# Designing a minibinder for Mini-ribonuclease 3

The target is Mini-ribonuclease 3 from Heliobacteriaceae.

Target sequence: MEKRDEPVEPGRTLMGGDWKDWRGSVPAELPSPLALAYLGDAVYELWVRRTLIEVGVVKVAQLHKQAVEIVRAASQVALLRRIEPFLDDEEKEWVRRGRNADSGRSPRSTDVATYRLSTGFECLVGYWSLARPERLPFLREQLALWLDKRENERGCGSNTLPGMKEMEPK

Starting binder, the initial parent sequence: NEAVDQIYEDLADMFEVYEDKAQHRFNLLTGANPGDKRVEAVARGLFAADLATMEITLGDFLDESLSDLQ

This is the structural model for those sequences.
Amino acid sequence: MEKRDEPVEPGRTLMGGDWKDWRGSVPAELPSPLALAYLGDAVYELWVRRTLIEVGVVKVAQLHKQAVEIVRAASQVALLRRIEPFLDDEEKEWVRRGRNADSGRSPRSTDVATYRLSTGFECLVGYWSLARPERLPFLREQLALWLDKRENERGCGSNTLPGMKEMEPK
Amino acid sequence: NEAVDQIYEDLADMFEVYEDKAQHRFNLLTGANPGDKRVEAVARGLFAADLATMEITLGDFLDESLSDLQ
């Protein structure tokens, strides 16, 4: 019996300290857009890797190769464009704040607009993680749809599921 | 060999994305804490660790991919 009359929470510190301060000091306001994007970068990578494992990608090198294709800035922007019609005004505002936050020079292979918008996407994911975790299943669904489309194009020699890609919107 | 060429193209693409992500994480951490020299020092260490992980990962990818072509 190791309880100190409070619940044992995840994330007990590595130094053996009391995790209770983490719970009791949660701020009333969310962190900056760049801090949210920093969290969102990790959360999105986690979900991508988890989903790849769930669909059967078992070799670590292949996990890295496929994850790279999904987490690159251009792919994040493509996903953001697809989900944007389903975002409410507050979610759109966090995308805008992350896009407009100055994180420095874009990496050399990514144009400035794409890089800033991908930072906006990660800010949204960080926002979801901390404030609206019930929205994360929506992200997971969108990732699963994307991976299912990729799997059919790569693994079966087909470009898409029957009737999906080749029936392009009329 | 077209299959070998594709493996090296994939490798180059992965290197580019890993490097971009390492730079991006450095940017996010230092941008969220502007002017903090201790945060900058940590961010440089994390950047170096990201690049070291990239080197190992890309080496393993290349070895595995070439072996699969036998």
């Amino acid at each position: 019996m190791e309880k100190r009359d409070e619940p044992v929470e995840p994330g007990r510190t590595l130094m053996g300290g009391d995790w209770k301060d983490w719970r009791g000091s949660v701020p009333a306001e969310l962190p900056s857009p760049l801090a949210l994007a920093y969290l969102g970068d990790a959360v999105y990578e986690l979900w991508v890797r988890r989903t790849l494992i769930e669909v059967g990608v078992v070799k670590v090198a292949q996990l890295h190769k496929q994850a790279v294709e999904i987490v690159r800035a251009a792919s994040q922007v493509a996903l953001l464009r697809r989900i944007e019609p389903f975002l409410d005004d507050e979610e759109k505002e966090w995308v805008r704040r992350g896009r407009n936050a100055d994180s420095g020079r874009s990496p050399r292979s990514t144009d400035v607009a794409t890089y800033r918008l991908s930072t906006g996407f990660e800010c949204l994911v960080g926002y979801w993680s901390l404030a609206r975790p019930e929205r994360l299943p929506f992200l997971r669904e969108q990732l699963a749809l994307w991976l299912d489309k990729r799997e059919n194009e790569r693994g079966c020699g087909s470009n898409t599921l029957p009737g999906m890609k080749e029936m392009e919107p009329k | 060999n077209e299959a070998v060429d594709q493996i090296y193209e994939d490798l180059a693409d992965m290197f580019e994305v890993y490097e971009d992500k390492a730079q991006h994480r450095f940017n996010l951490l230092t941008g969220a804490n502007p002017g903090d020299k201790r945060v900058e020092a940590v961010a440089r260490g994390l950047f170096a660790a990201d690049l070291a992980t990239m080197e190992i990962t890309l080496g393993d990818f290349l070895d595995e991919s070439l072996s699969d072509l036998q």

All structures and binding effects here are predicted by computation rather than measured.

## Helix 1 near target Y115

Problem: What does H24Y do in the binder's first helix?

Solution: The mutant scores far below the parent sequence. H24 rests against target Y115 and E122 and hydrogen-bonds to both. Tyrosine also reaches target D41 and T119 but loses the Y115 bond, while binder D20 loses its bond to target T110. The site probably suits the smaller ring's bonding geometry.

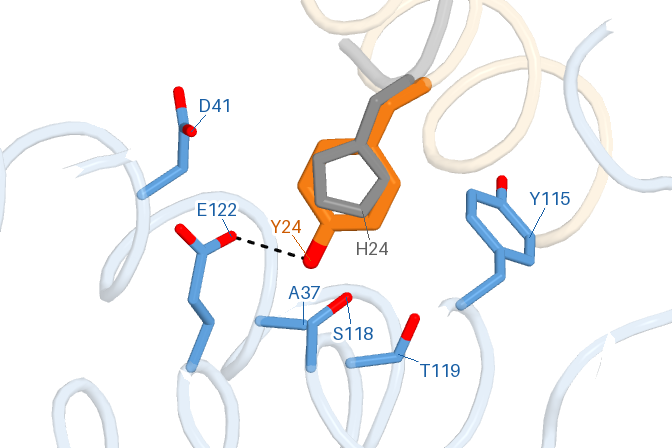
H24Y near target Y115 and E122, with the old side chain gray, the new one orange and target residues blue. Each close-up shows one of several predicted models, with close polar atoms joined by dashes; the discussion ignores those that don't recur across predictions.

Problem: How does N27I, one turn along, fare?

Solution: It is predicted to diminish binding greatly. N27 touches target S103 and hydrogen-bonds to Y115 and the R105 backbone. Isoleucine's side chain cannot form such bonds, a plausible cause, although the mutant cannot be placed reliably on the target.

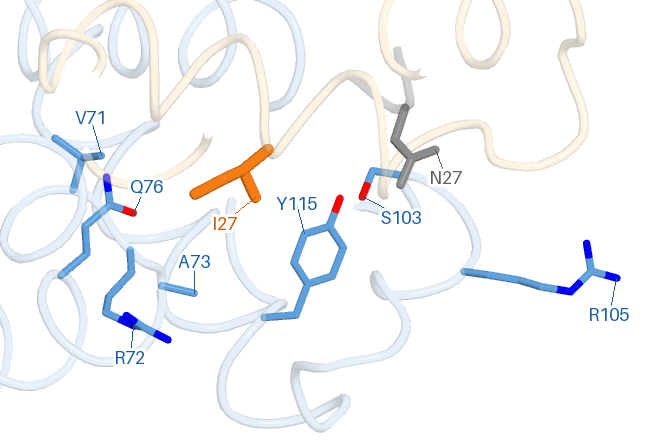
N27I laid onto the parent's pose, near target S103, R105 and Y115.

## Around target H64

Problem: What is the effect of Y18I+T57Y, one mutation in each helix?

Solution: The pair is far inferior by the score. I18 keeps tyrosine's contact with target V68 but lacks its hydrogen bond to H64. Y57 lies against target H64, as threonine does. Binder K21 also loses its bond to the target's V71 backbone. Neither mutation can be blamed alone.

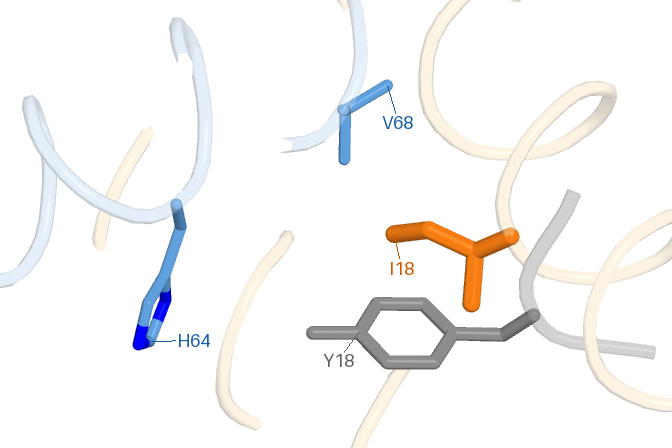
Y18I beside target H64 and V68.

Problem: And T57D on its own?

Solution: It comes out ahead in the prediction and becomes the parent sequence. Aspartate still touches target H64, and a carboxylate may complement that histidine better than threonine or tyrosine does. Binder Y18 loses its hydrogen bond to H64, so that bond appears dispensable here.

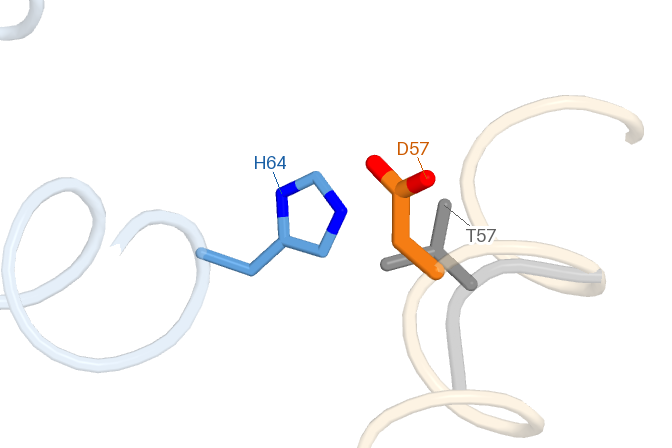
T57D beside target H64.

Problem: What follows from lengthening a helix 2 side chain with D60E?

Solution: The predicted effect is positive, and the mutation is kept. D60 only grazes target A61, whereas E60 meets target V60 and hydrogen-bonds to H64. Binder E64 also gains a bond to the V60 backbone. The extra methylene seems to supply the necessary reach.

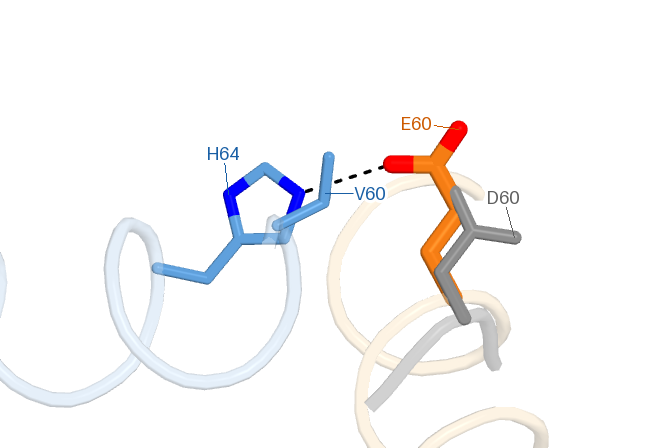
D60E with target V60 and H64.

## The target's loops and Y38 patch

Problem: How does the same substitution perform in helix 1, as D20E?

Solution: This mutant scores below the parent sequence. Like aspartate, E20 touches target P107 and hydrogen-bonds to S109, and it adds bonds to T110 and the A73 backbone. Binder D10 gains a salt bridge to target K65. However, binder D13 loses its bridge to target R72, and binder K21 separates from target V71. Accommodating the longer chain may cost more than its new bonds return.

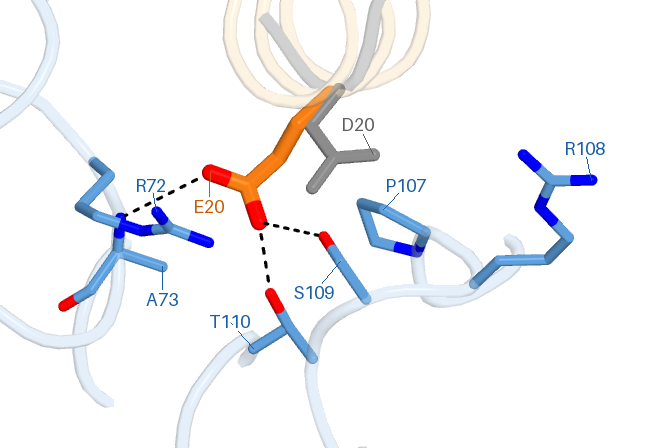
D20E among target A73, P107, S109 and T110.

Problem: Where does F15R+E60Q rank?

Solution: It is superior by the score, and both mutations carry forward. Q60 preserves glutamate's contact with target V60 and hydrogen bond to H64. Neither residue at binder position 15 steadily engages the target, and binder E16 loses its salt bridge to target R72. These contacts do not explain the gain.

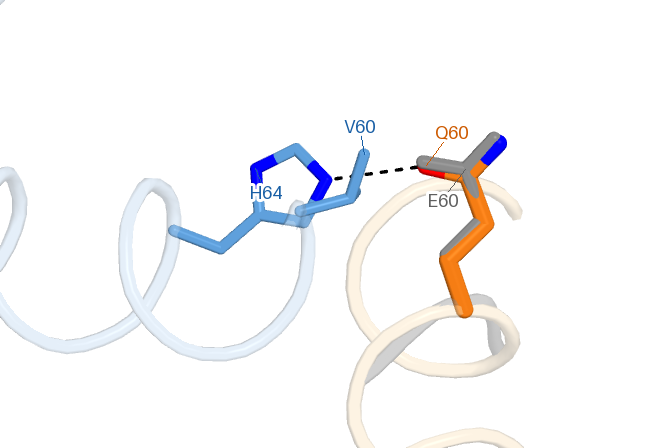
E60Q with target V60 and H64.

Problem: What happens when L28F places a ring in helix 1?

Solution: The predicted effect is strongly negative. L28 nestles against target A37 and Y38. Phenylalanine keeps both and reaches target L34, but binder A32 loses contact with L34 and A35. The ring probably props this end of the helix away from the target, outweighing a restored bridge from binder E16 to target R72.

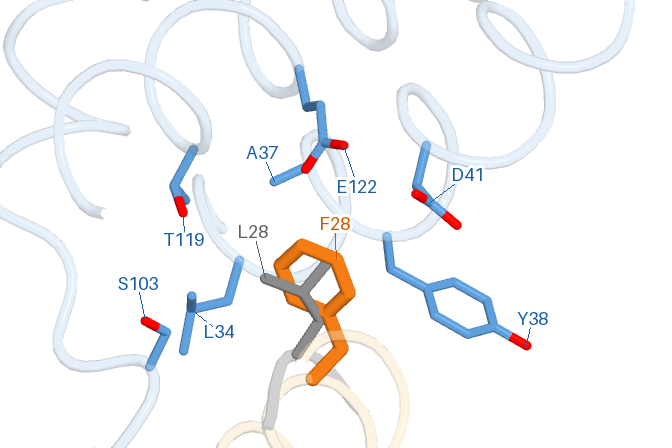
L28F near target L34, A37 and Y38.

Problem: With R15 retained, what does the reversal Q60E do?

Solution: It scores about level with the parent sequence, so Q60 stays. Amide and carboxylate both touch target V60 and bond to H64, suggesting that reach matters more than charge. This points to F15R as the source of the earlier gain, for reasons the contacts leave open.

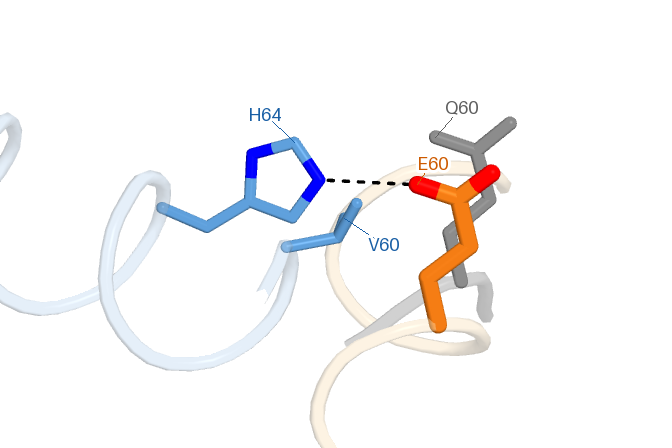
Q60E with target V60 and H64.

Problem: How does L28R, which introduces a charge, compare?

Solution: It comes out far behind in the prediction. Arginine leaves leucine's site on target A37 and Y38 to hydrogen-bond with T119 and pair with E122. Some neighbors gain contacts, but binder D20, K21 and H24 lose bonds to target S109, V71 and Y115, respectively. Together with L28F, this suggests that position 28 needs a moderately sized hydrophobic residue.

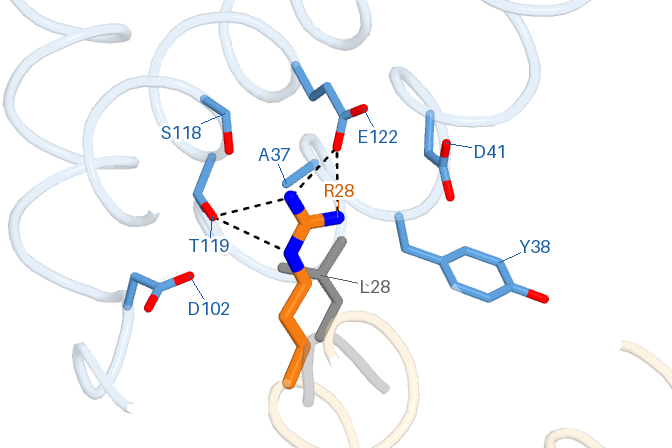
L28R among target A37, Y38, T119 and E122.

## Target R72 and the acidic patch

Problem: What comes of adding two acids with V17E+Q23D?

Solution: The pair is predicted to diminish binding. E17 retains valine's contacts with target V68 and R72 and forms a salt bridge to R72, while binder D13 loses its own. Binder M14 loses target V68, and D23 lacks glutamine's faint contact with target R105 and P107. The new bridge may merely replace the old, though the mutations' effects cannot be separated.

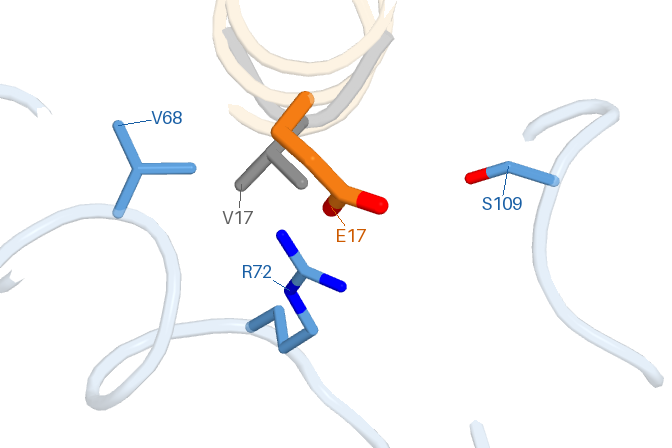
V17E near target V68 and R72.

Problem: What about V17F at the same site?

Solution: It is inferior by the score. The ring adds target V71 to valine's contacts, while binder K21 loses both its packing and its backbone bond there. Phenylalanine appears to crowd out the lysine, despite new links from binder D10 to target K65 and from binder D20 to the target's S109 backbone.

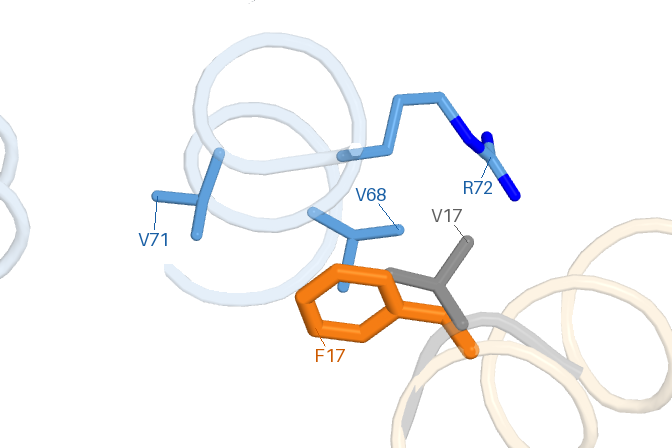
V17F with target V68, V71 and R72.

Problem: How does R25Y affect the prediction?

Solution: The mutant scores far below the parent sequence. R25 forms salt bridges with target D41 and E45, whereas neutral tyrosine simply lies against Y38 and D41. Binder K21 and N27 also lose bonds to target V71 and Y115. New bridges from binder D10 and D57 to target K65 and R49 do not compensate, suggesting that the acidic patch needs a positive partner.

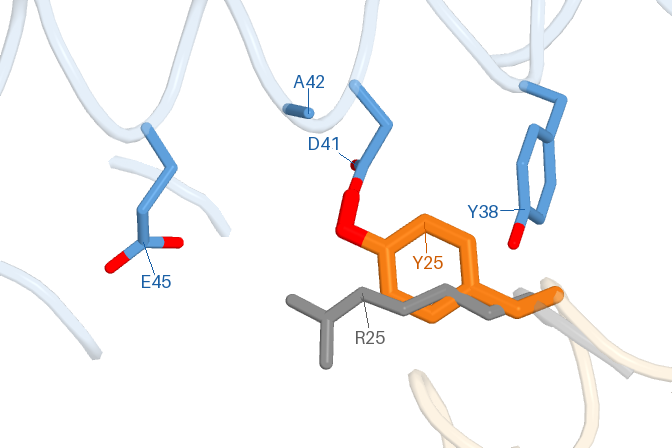
R25Y near target Y38, D41 and E45.

## Along both binder helices

Problem: What is the result of D10E+D20V?

Solution: It comes out behind in the prediction. Either acid at position 10 touches target K65. V20 keeps target P107 but loses the hydrogen bonds that D20 makes to S109 and T110 in this parent. Binder Q60 and E64 also lose their links to target V60. Removing the loop's polar partner is a likely cause, but D20V is not tested alone.

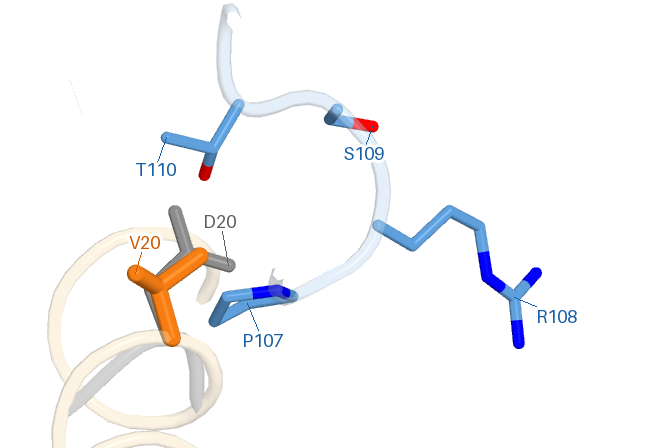
D20V beside target P107, S109 and T110.

Problem: Does removing a charge with E9A matter?

Solution: The predicted effect is neutral, and the parent sequence keeps E9. Neither glutamate nor alanine makes lasting contact with the target, which probably explains the tolerance.

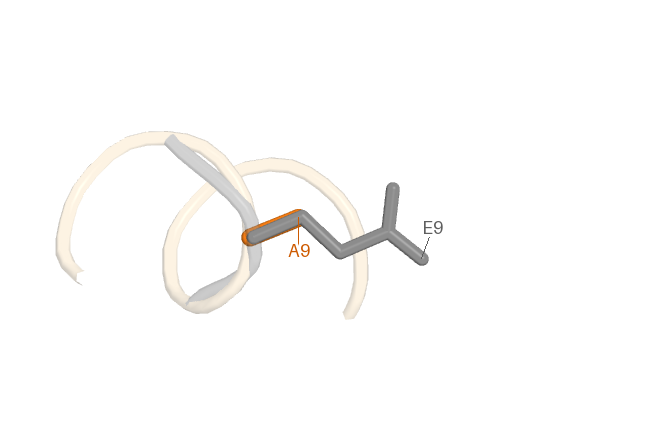
E9A, with no target residue close enough to draw.

Problem: How does D13L+F61R fare?

Solution: It is far inferior by the score. L13 only brushes target E69 and R72, giving up aspartate's salt bridge to R72. R61 trades phenylalanine's packing against target A61 and K65 for contact with H64. Binder Y18 regains its H64 bond, but binder Q60 loses target V60 and H64, and binder E64 loses its V60 backbone bond. Either mutation could be responsible.

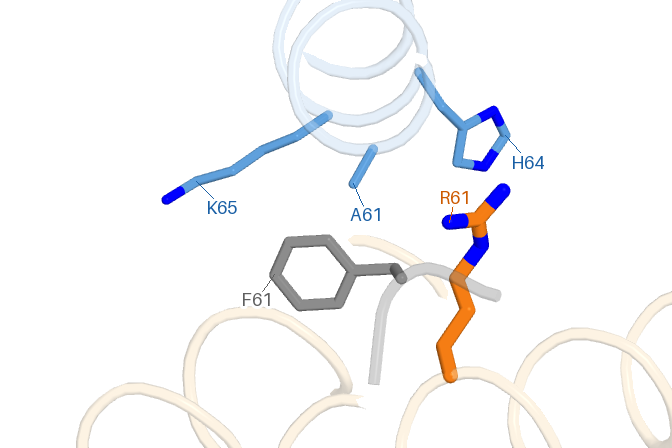
F61R near target A61, H64 and K65.

## The whole interface

The best design carries F15R+T57D+D60Q and scores far above the start.

Its sequence is: NEAVDQIYEDLADMREVYEDKAQHRFNLLTGANPGDKRVEAVARGLFAADLATMEIDLGQFLDESLSDLQ

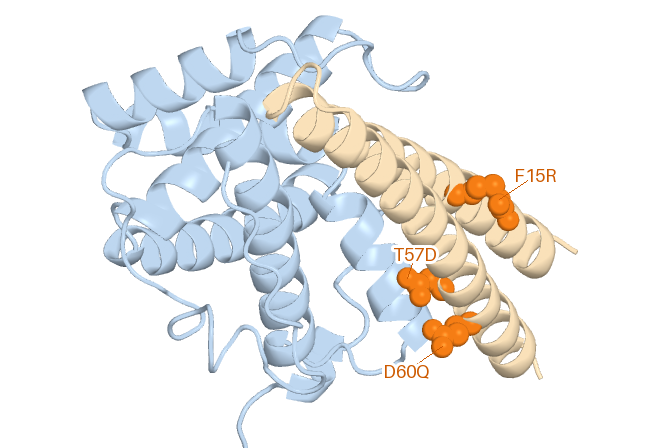
The final complex, with the target pale blue, the binder pale orange and side chains that differ from the start as orange spheres.

On helix 1, the predictions favor positive K21 and R25 facing target D41, E45 and E122, and compact polar H24 and N27 bonding to target Y115. They also favor a short acid at position 20 for target S109 and T110, and modest hydrophobic residues at 17 and 28 for target V68 and the A37–Y38 patch.

On helix 2, they favor aspartate at 57 and glutamine or glutamate at 60, long enough to bond with target H64. Binder D13 and F61 seem worth keeping, though they are only changed together, and R15 appears helpful without steady target contact.

The predictions argue against larger aromatic rings at 17, 24 and 28, arginine at 28, and removing the charge at 25 or the amide at 27. Added contacts tend to score poorly when they displace existing ones, such as binder K21's hold on target V71.